Minibinder design against a Brevibacterium MmcQ/YjbR family DNA-binding protein

Target sequence: MDRDAVLAFVADEFSIEPDFSWMHHPDYAVLRHADTGKWFALVMDVPAEKLGLAGDAVHEVMNIKVDPDELDALLDGGGVLPAYHMHKGSWASVLLGDAEDALDAAEVQRLIRASFALTPGW

Starting binder sequence: GPMTEEERRIVRLGLAYAKRERRYAKRDLRDNPGMSPESVQDLRDQIKYYENKIKEYEAALAQ

Predicted complex (target, then binder):
């Protein structure tokens, strides 16, 4: 799944459109619960260097909230990195698009649904 | 010269937008503890920016 597919899935599944309210990063797509505004995903383009990866590619990355009990397993499985920008004990960064070890669409969708459930609207 | 009615309407819309964005940025800082120092500073800069815009718009409407 690439960035556009993630945004389309969220629109279709949850009827939620991204906002682009991050002033210093206008390309960051924030996905938030409509009633509380709490984030359940953040979609970014991030240079490999900032992710601790080799090369000079820019990666499509999605931050999602994770169950702390599942975090180590997710980080061990490939395609998931310690969270960029967010609290590393509660969030993880998922490589999207053409990344070599990117998760398949079903797993990306599962992680989005799980994050949405962990960040319920108030 | 004094603002037209259309210009005042546009400023009122901008004011409402700026207030919403300031509120959201403040909430994002509160609700996302443990963000990187760079991200915290980016949101603090954003709050300051919209606080200044609010002051500008309120001053314009007070004329």
């Amino acid at each position: 799944m690439d960035r556009d597919a993630v945004l389309a899935f969220v629109a279709d599944e949850f009827s939620i459109e991204p906002d682009f309210s991050w002033m210093h990063h206008p390309d960051y797509a924030v996905l938030r619960h409509a009633d509380t505004g709490k984030w359940f995903a953040l979609v970014m383009d991030v240079p490999a260097e900032k992710l601790g990866l080799a090369g000079d590619a820019v990666h499509e990355v999605m931050n999602i909230k994770v169950d702390p009990d599942e975090l180590d397993a997710l980080l061990d499985g490939g395609g998931v990195l310690p969270a960029y920008h967010m609290h590393k004990g509660s969030w993880a960064s998922v490589l999207l698009g053409d990344a070599e070890d990117a998760l398949d669409a079903a797993e990306v969708q599962r992680l989005i649904r799980a994050s949405f459930a962990l960040t319920p609207g108030w | 010269g004094p603002m037209t009615e259309e210009e005042r309407r546009i400023v009122r819309l901008g004011l409402a937008y700026a207030k919403r964005e300031r509120r959201y940025a403040k909430r994002d800082l509160r609700d996302n503890p443990g963000m990187s120092p760079e991200s915290v500073q980016d949101l603090r800069d954003q709050i300051k920016y919209y606080e200044n815009k609010i002051k500008e718009y309120e001053a314009a409407l007070a004329q």

All structures and outcomes here came from a model's prediction and scoring of the interface, and none was confirmed by experiment.

1. Ser36His in the binder's loop, with Glu38Met and Asp45Asn in helix 2, ranked worse than the starting design, which remained the template for further edits. Neither sequence was placed reliably on the target, so no contacts could explain the drop.

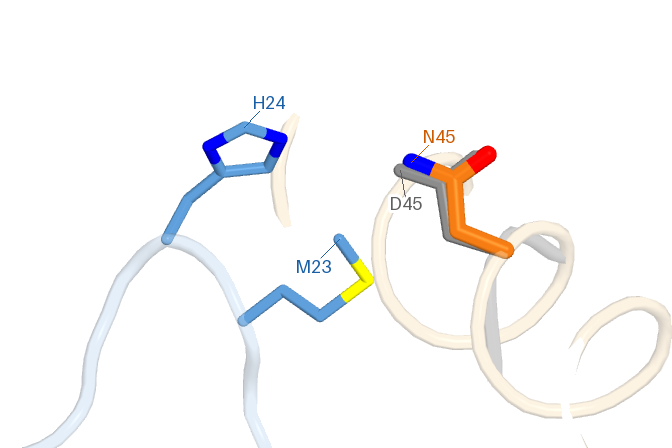
Asp45Asn near target Met23 and His24, with the old binder overlaid on the new pose (old side chain gray, new one orange, target residues blue). These views use one predicted model apiece and draw its polar contacts as dashes; the description keeps to bonds found in a majority of the models.

2. The loop edit Met35Gln scored below the template. It traded a hydrophobic side chain for a polar amide, but the binder's position was uncertain both before and after, leaving the cause open.

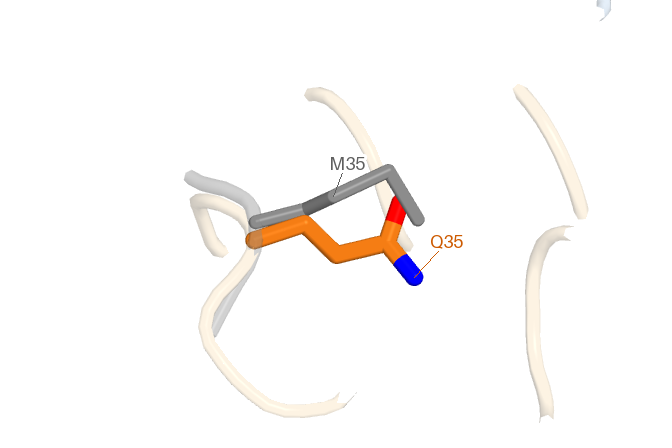
Met35Gln, with the old binder overlaid on the new pose and no target residue close enough to draw.

3. A mutant combining Arg27Tyr in helix 1 with Asn32Val and Pro33Lys in the loop ranked worse. It too lacked a dependable binding mode, and the three edits could not be judged separately.

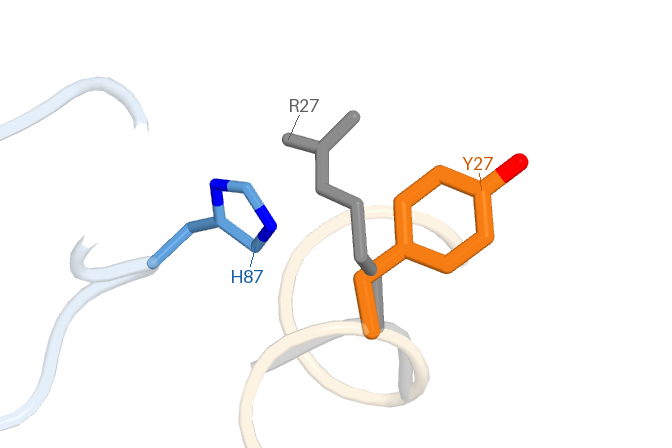
Arg27Tyr near target His87, with the old binder overlaid on the new pose.

4. Arg27Lys in helix 1 ranked better and became the template. The binder now took a defined position, with the lysine amine donating a hydrogen bond to the backbone of target Thr36. Arginine is also a positively charged donor, so that bond alone did not explain the preference for lysine.

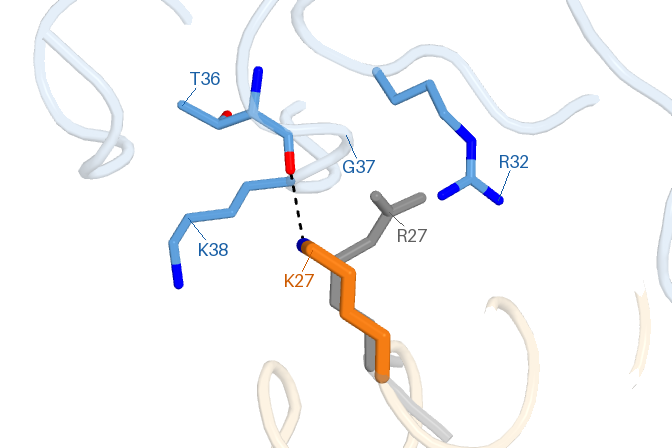
Arg27Lys with target Arg32, Thr36, Gly37 and Lys38.

5. With Leu43Val in helix 2, the mutant scored far below the template. Leu43 had made no consistent contact with the target, yet the pose became unreliable. Beta-branched valine suits helices less well than leucine, so the cost may have arisen within the binder's own fold.

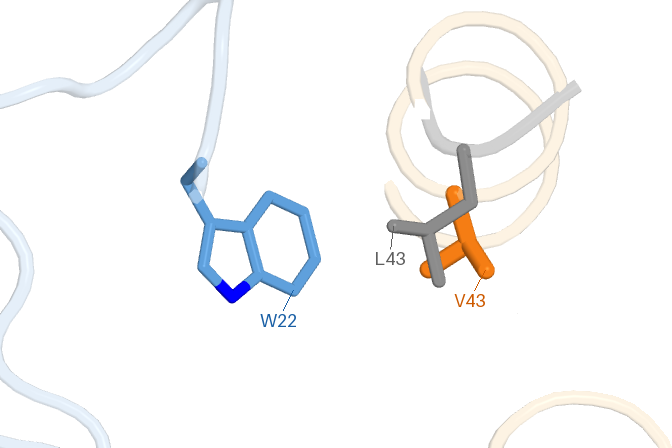
Leu43Val with target Trp22.

6. Gly34Tyr in the loop, together with Glu38Arg and Tyr50His in helix 2, ranked far worse. In the template, Gly34 had grazed target Met86 and His87, Glu38 had lain at the edge of target His25 and His85, and Tyr50 had rested against target Met23. The mutant had no trustworthy pose. Lost loop flexibility, charge reversal and altered packing were all possible causes.

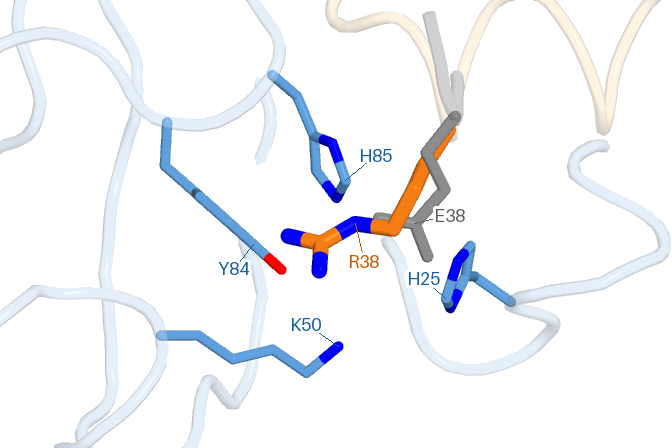
Glu38Arg overlaid on the template's pose, with target His25, Lys50, Tyr84 and His85.

7. Gln46Asn in helix 2 scored below the template. Gln46 had hydrogen-bonded to the backbone of target Ser21 and Met23 and packed against Met23. With the amide held on a chain one carbon shorter, the placement became uncertain, suggesting that reach mattered in this template.

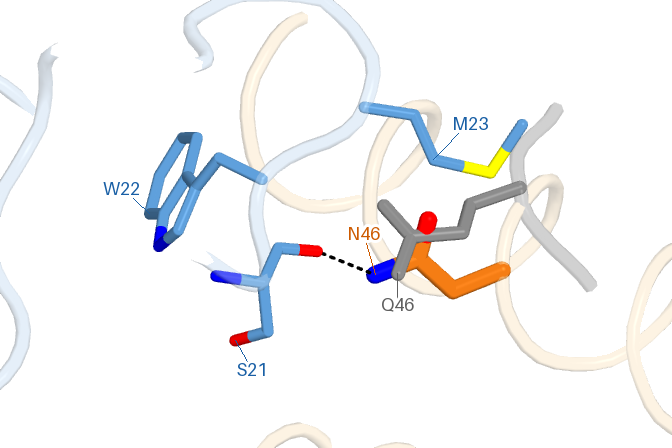
Gln46Asn with target Ser21, Trp22 and Met23.

8. The helix 2 edit Glu38Tyr ranked far worse. Glu38 had only brushed target His25 and His85, but the aromatic replacement left no convincing pose. Such light contacts did not account for the size of the loss, although the histidines may have favored an acidic neighbor over a bulky ring.

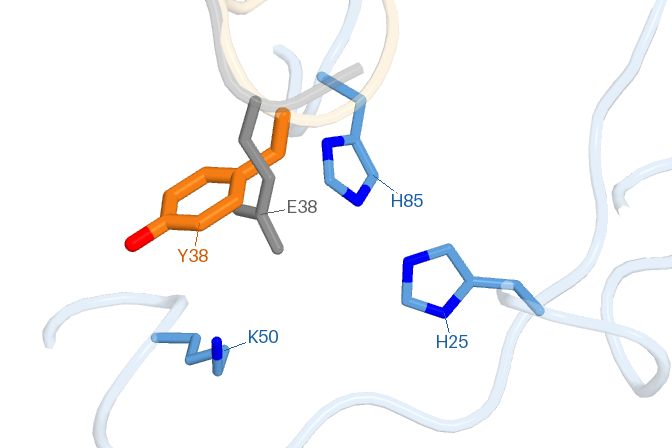
Glu38Tyr overlaid on the template's pose, with target His25, Lys50 and His85.

9. Asp42Leu, in helix 2, scored far below the template. Asp42 had lain against target His24 and hydrogen-bonded to His25, whereas the mutant could not be placed with confidence. Leucine's side chain cannot form hydrogen bonds, which probably made it a poor match for this polar stretch of target loop.

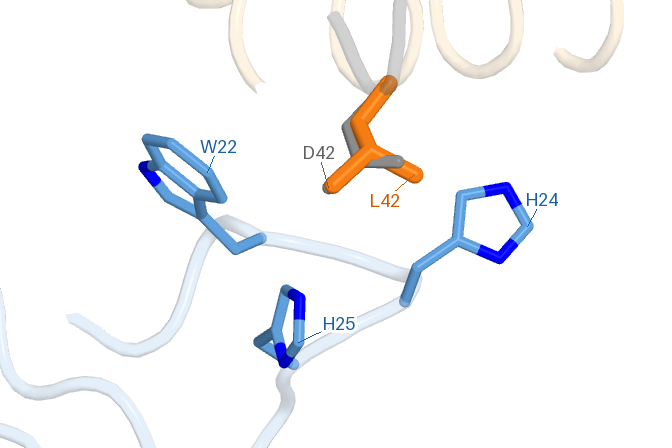
Asp42Leu with target Trp22, His24 and His25.

10. Glu21Arg in helix 1, with Pro37Gly and Gln46Asn in helix 2, ranked far better, and all three were carried forward. Where Glu21 had merely skimmed target Ser21, Arg21 formed a salt bridge with target Asp19, despite lying near the positive target Arg32. Position 37 had no stable target contact before or after. Asn46 kept the bond to the backbone of target Ser21 but gave up Met23. Binder Glu38 gained a hydrogen bond to target His25 and packing against His85, while binder Asp42 exchanged its bond to His25 for one to the Met23 backbone. The salt bridge was a plausible source of the gain but was not isolated. Since Gln46Asn alone had ranked worse, its companions apparently outweighed or removed its cost.

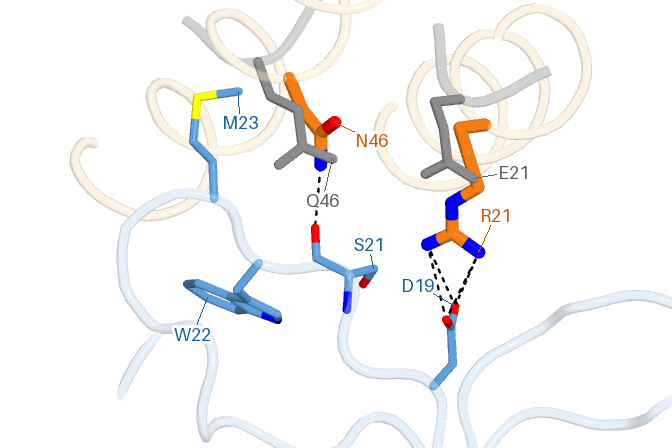
Gln46Asn and Glu21Arg with target Asp19, Ser21, Trp22 and Met23.

11. Ser39Ala in helix 2 scored above the template and was kept. Alanine preserved serine's packing against target Trp22 and His85 while dropping a hydrogen bond to His85. That bond seemed dispensable: a methyl group may have suited the two rings better, and alanine also favors a helix.

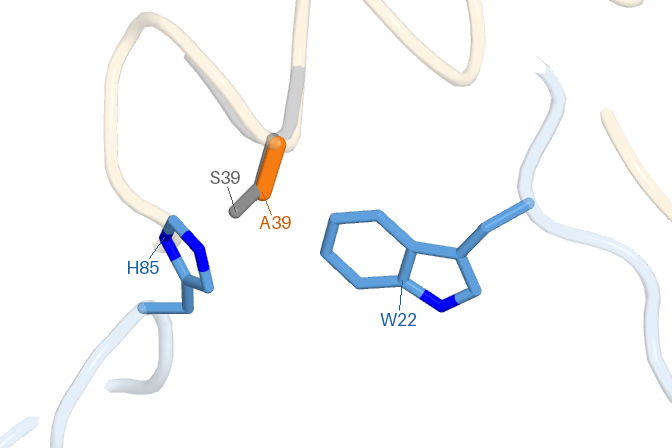
Ser39Ala with target Trp22 and His85.

12. The combination of Lys27Arg in helix 1, Ser36Ala in the loop and Asn46Ser in helix 2 ranked far worse. Arg27 still bonded to the backbone of target Thr36. Ala36 retained the backbone pairing and packing with target His85 but lost serine's additional hydrogen bond to it. The shorter Ser46 no longer bonded to target Ser21, and binder Asn32 came away from target Met86. The missing hydrogen bonds may have contributed, though no single edit could be blamed.

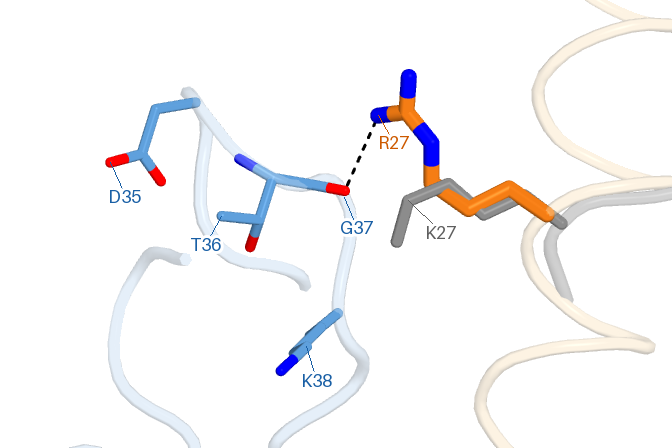
Lys27Arg with target Asp35, Thr36, Gly37 and Lys38.

13. Asp42Gly in helix 2 ranked worse. Asp42 had packed along target Trp22, Met23 and His24 and bonded to the backbone of the last two, while glycine made only faint contact with Trp22. Binder Asp45 also lost its bond to His24. New contacts formed, including binder Arg21 with the backbone of target Phe20 and binder Leu43 with Trp22, but they apparently could not replace a carboxylate holding the loop.

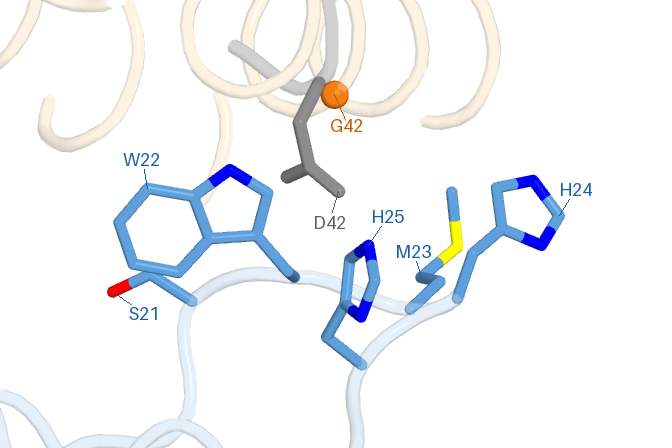
Asp42Gly with target Ser21, Trp22, Met23, His24 and His25.

14. The mutant carrying Tyr49Pro in helix 2 scored far below the template. The tyrosine ring had covered target Met23, which proline hardly reached. Binder Leu43 gained packing against target Trp39, and binder Asn46 against Met23. Besides removing the ring, proline probably distorted the helix, since it lacks a backbone amide hydrogen.

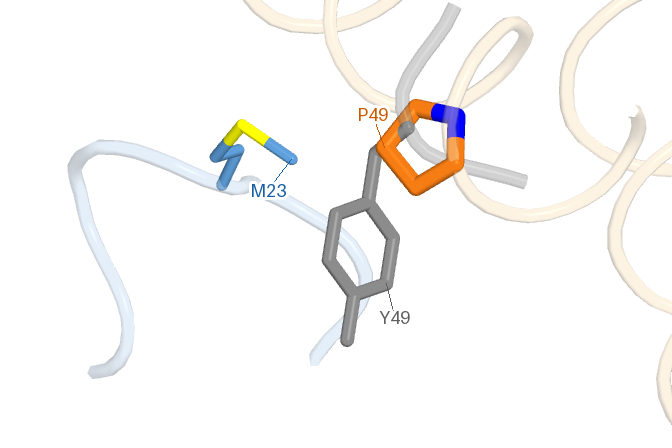
Tyr49Pro with target Met23.

15. In the loop, Asn32Ile ranked worse. Asn32 had sat against both target Trp39 and Met86, and isoleucine kept only Trp39. Packing was also lost between binder Asp31 and target Lys38 and between binder Met35 and target Met86. The branched side chain may have reshaped the loop, offsetting any benefit of its hydrophobicity.

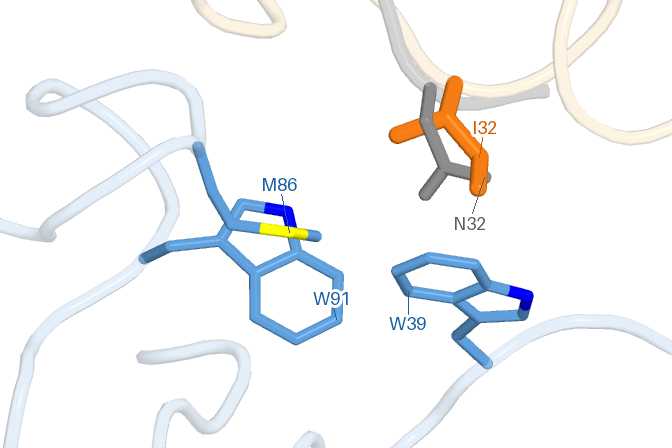
Asn32Ile with target Trp39, Met86 and Trp91.

16. Asp28Val in helix 1 scored far below the template. Asp28 had formed a salt bridge with Arg32, on a target strand, and had both hydrogen-bonded to and packed against target Trp39. Valine could supply neither polar interaction, and the pose became doubtful, consistent with the carboxylate serving as an anchor.

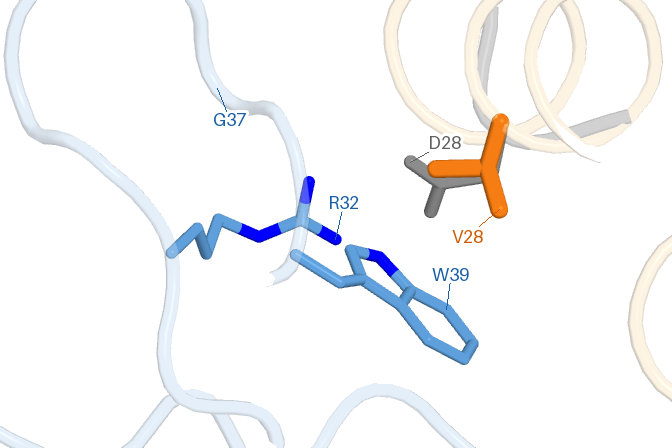
Asp28Val overlaid on the template's pose, with target Arg32, Gly37 and Trp39.

17. Together, Lys27Phe in helix 1, Pro33Leu in the loop and Asn46His in helix 2 ranked far worse. Phe27 leaned on target Lys38 instead of bonding to Thr36. Pro33 had scarcely met target His87, whereas Leu33 paired with its backbone and packed against Trp39 and Trp91. His46 kept the bond to target Ser21 and added packing there and at Met23. However, binder Asp31 left target Lys38, and binder Asn32 left Trp39 and Met86. The new contacts seemed to be worth less than those they displaced.

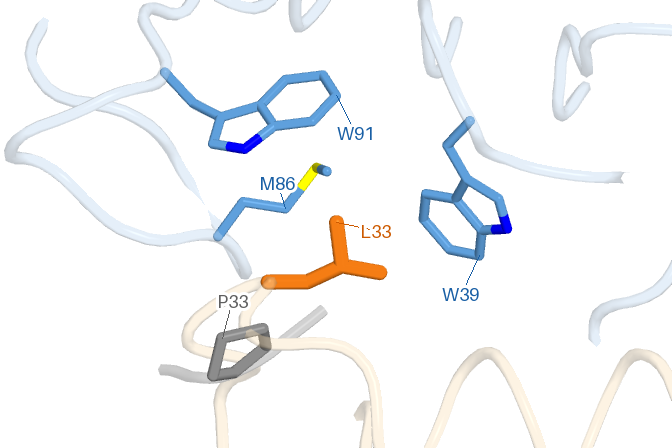
Pro33Leu with target Trp39, Met86 and Trp91.

18. Three helix 1 edits, Lys27Arg, Asp28Phe and Asp31Glu, scored far below the template. Arg27 lay against target Trp122 without the bond to Thr36, and Glu31 kept only a glancing contact with target Lys38. Phe28 packed against target Trp39 and Met86 but lacked aspartate's salt bridge and hydrogen bond. Binder Tyr24 gained contact with target Gly37, while binder Asn32 and Met35 lost their packing. The result agreed with Asp28Val, although the other edits may have shared the cost.

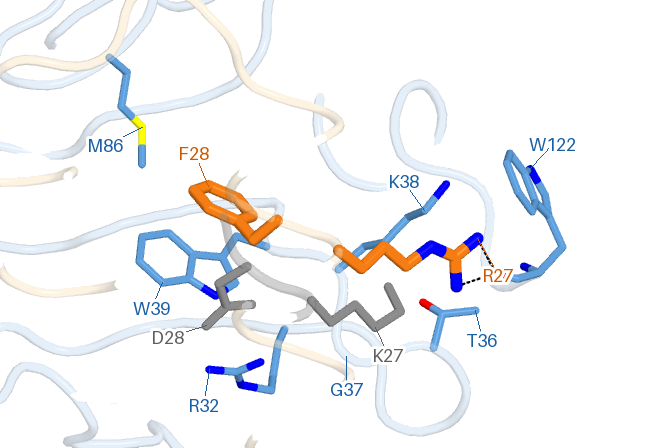
Asp28Phe and Lys27Arg with target Arg32, Thr36, Gly37, Lys38, Trp39, Met86 and Trp122.

19. Tyr24Gln in helix 1 ranked about level with the template and was not adopted. Glutamine packed against target Arg32, which tyrosine had only grazed, but the closer contact brought no clear advantage.

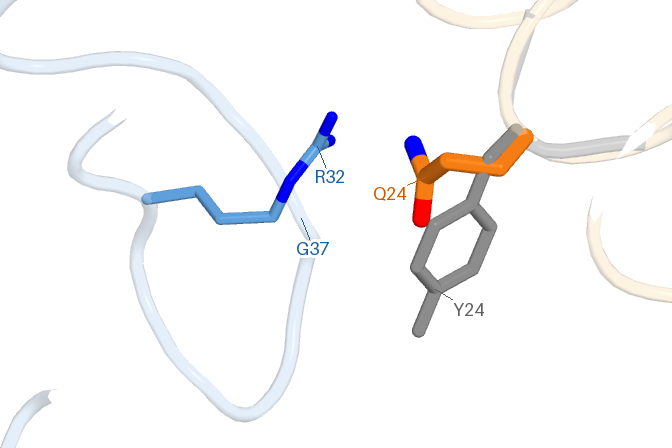
Tyr24Gln with target Arg32 and Gly37.

The best design was mutant 11, carrying Glu21Arg, Arg27Lys, Pro37Gly, Ser39Ala and Gln46Asn. It ranked far better than the start, and its interface was predicted with confidence.

Final binder sequence: GPMTEEERRIVRLGLAYAKRRRRYAKKDLRDNPGMSGEAVQDLRDNIKYYENKIKEYEAALAQ

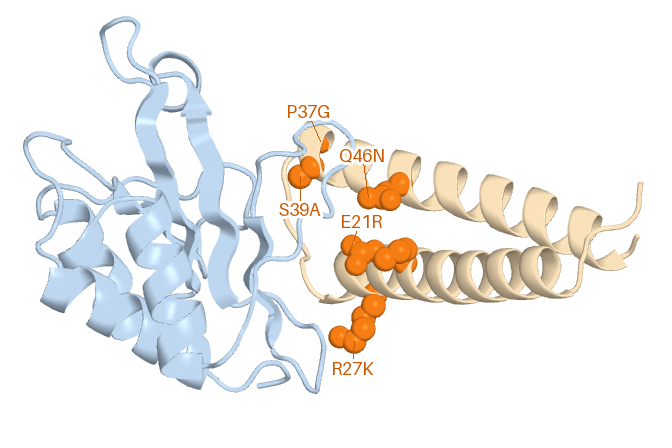
The final complex, with the target pale blue, the binder pale orange and side chains that differ from the start as orange spheres.

On helix 1, the predictions favored polar partners for the target: aspartate at binder position 28 for Arg32 and Trp39, and lysine at 27 for the Thr36 backbone. Arginine at 21 paired with target Asp19, though its benefit was seen only alongside Gly37 and Asn46. In and beside the loop, the favored arrangement kept binder Asp31 on target Lys38, Asn32 on Trp39 and Met86, Met35 on Met86, and Ser36 bonded to His85.

On helix 2, they favored a small alanine at 39 against target Trp22 and His85, and tyrosine at 49 against target Met23. Binder Glu38, Asp42, Asp45 and Asn46 supplied hydrogen bonds along the target loop from Ser21 to His25.

The predictions disfavored replacing the acids at binder positions 28, 38 and 42 with hydrophobic or aromatic residues, and putting isoleucine at 32, glycine at 42, valine at 43 or proline at 49. Mutants that added packing while giving up the established polar and loop contacts also ranked worse.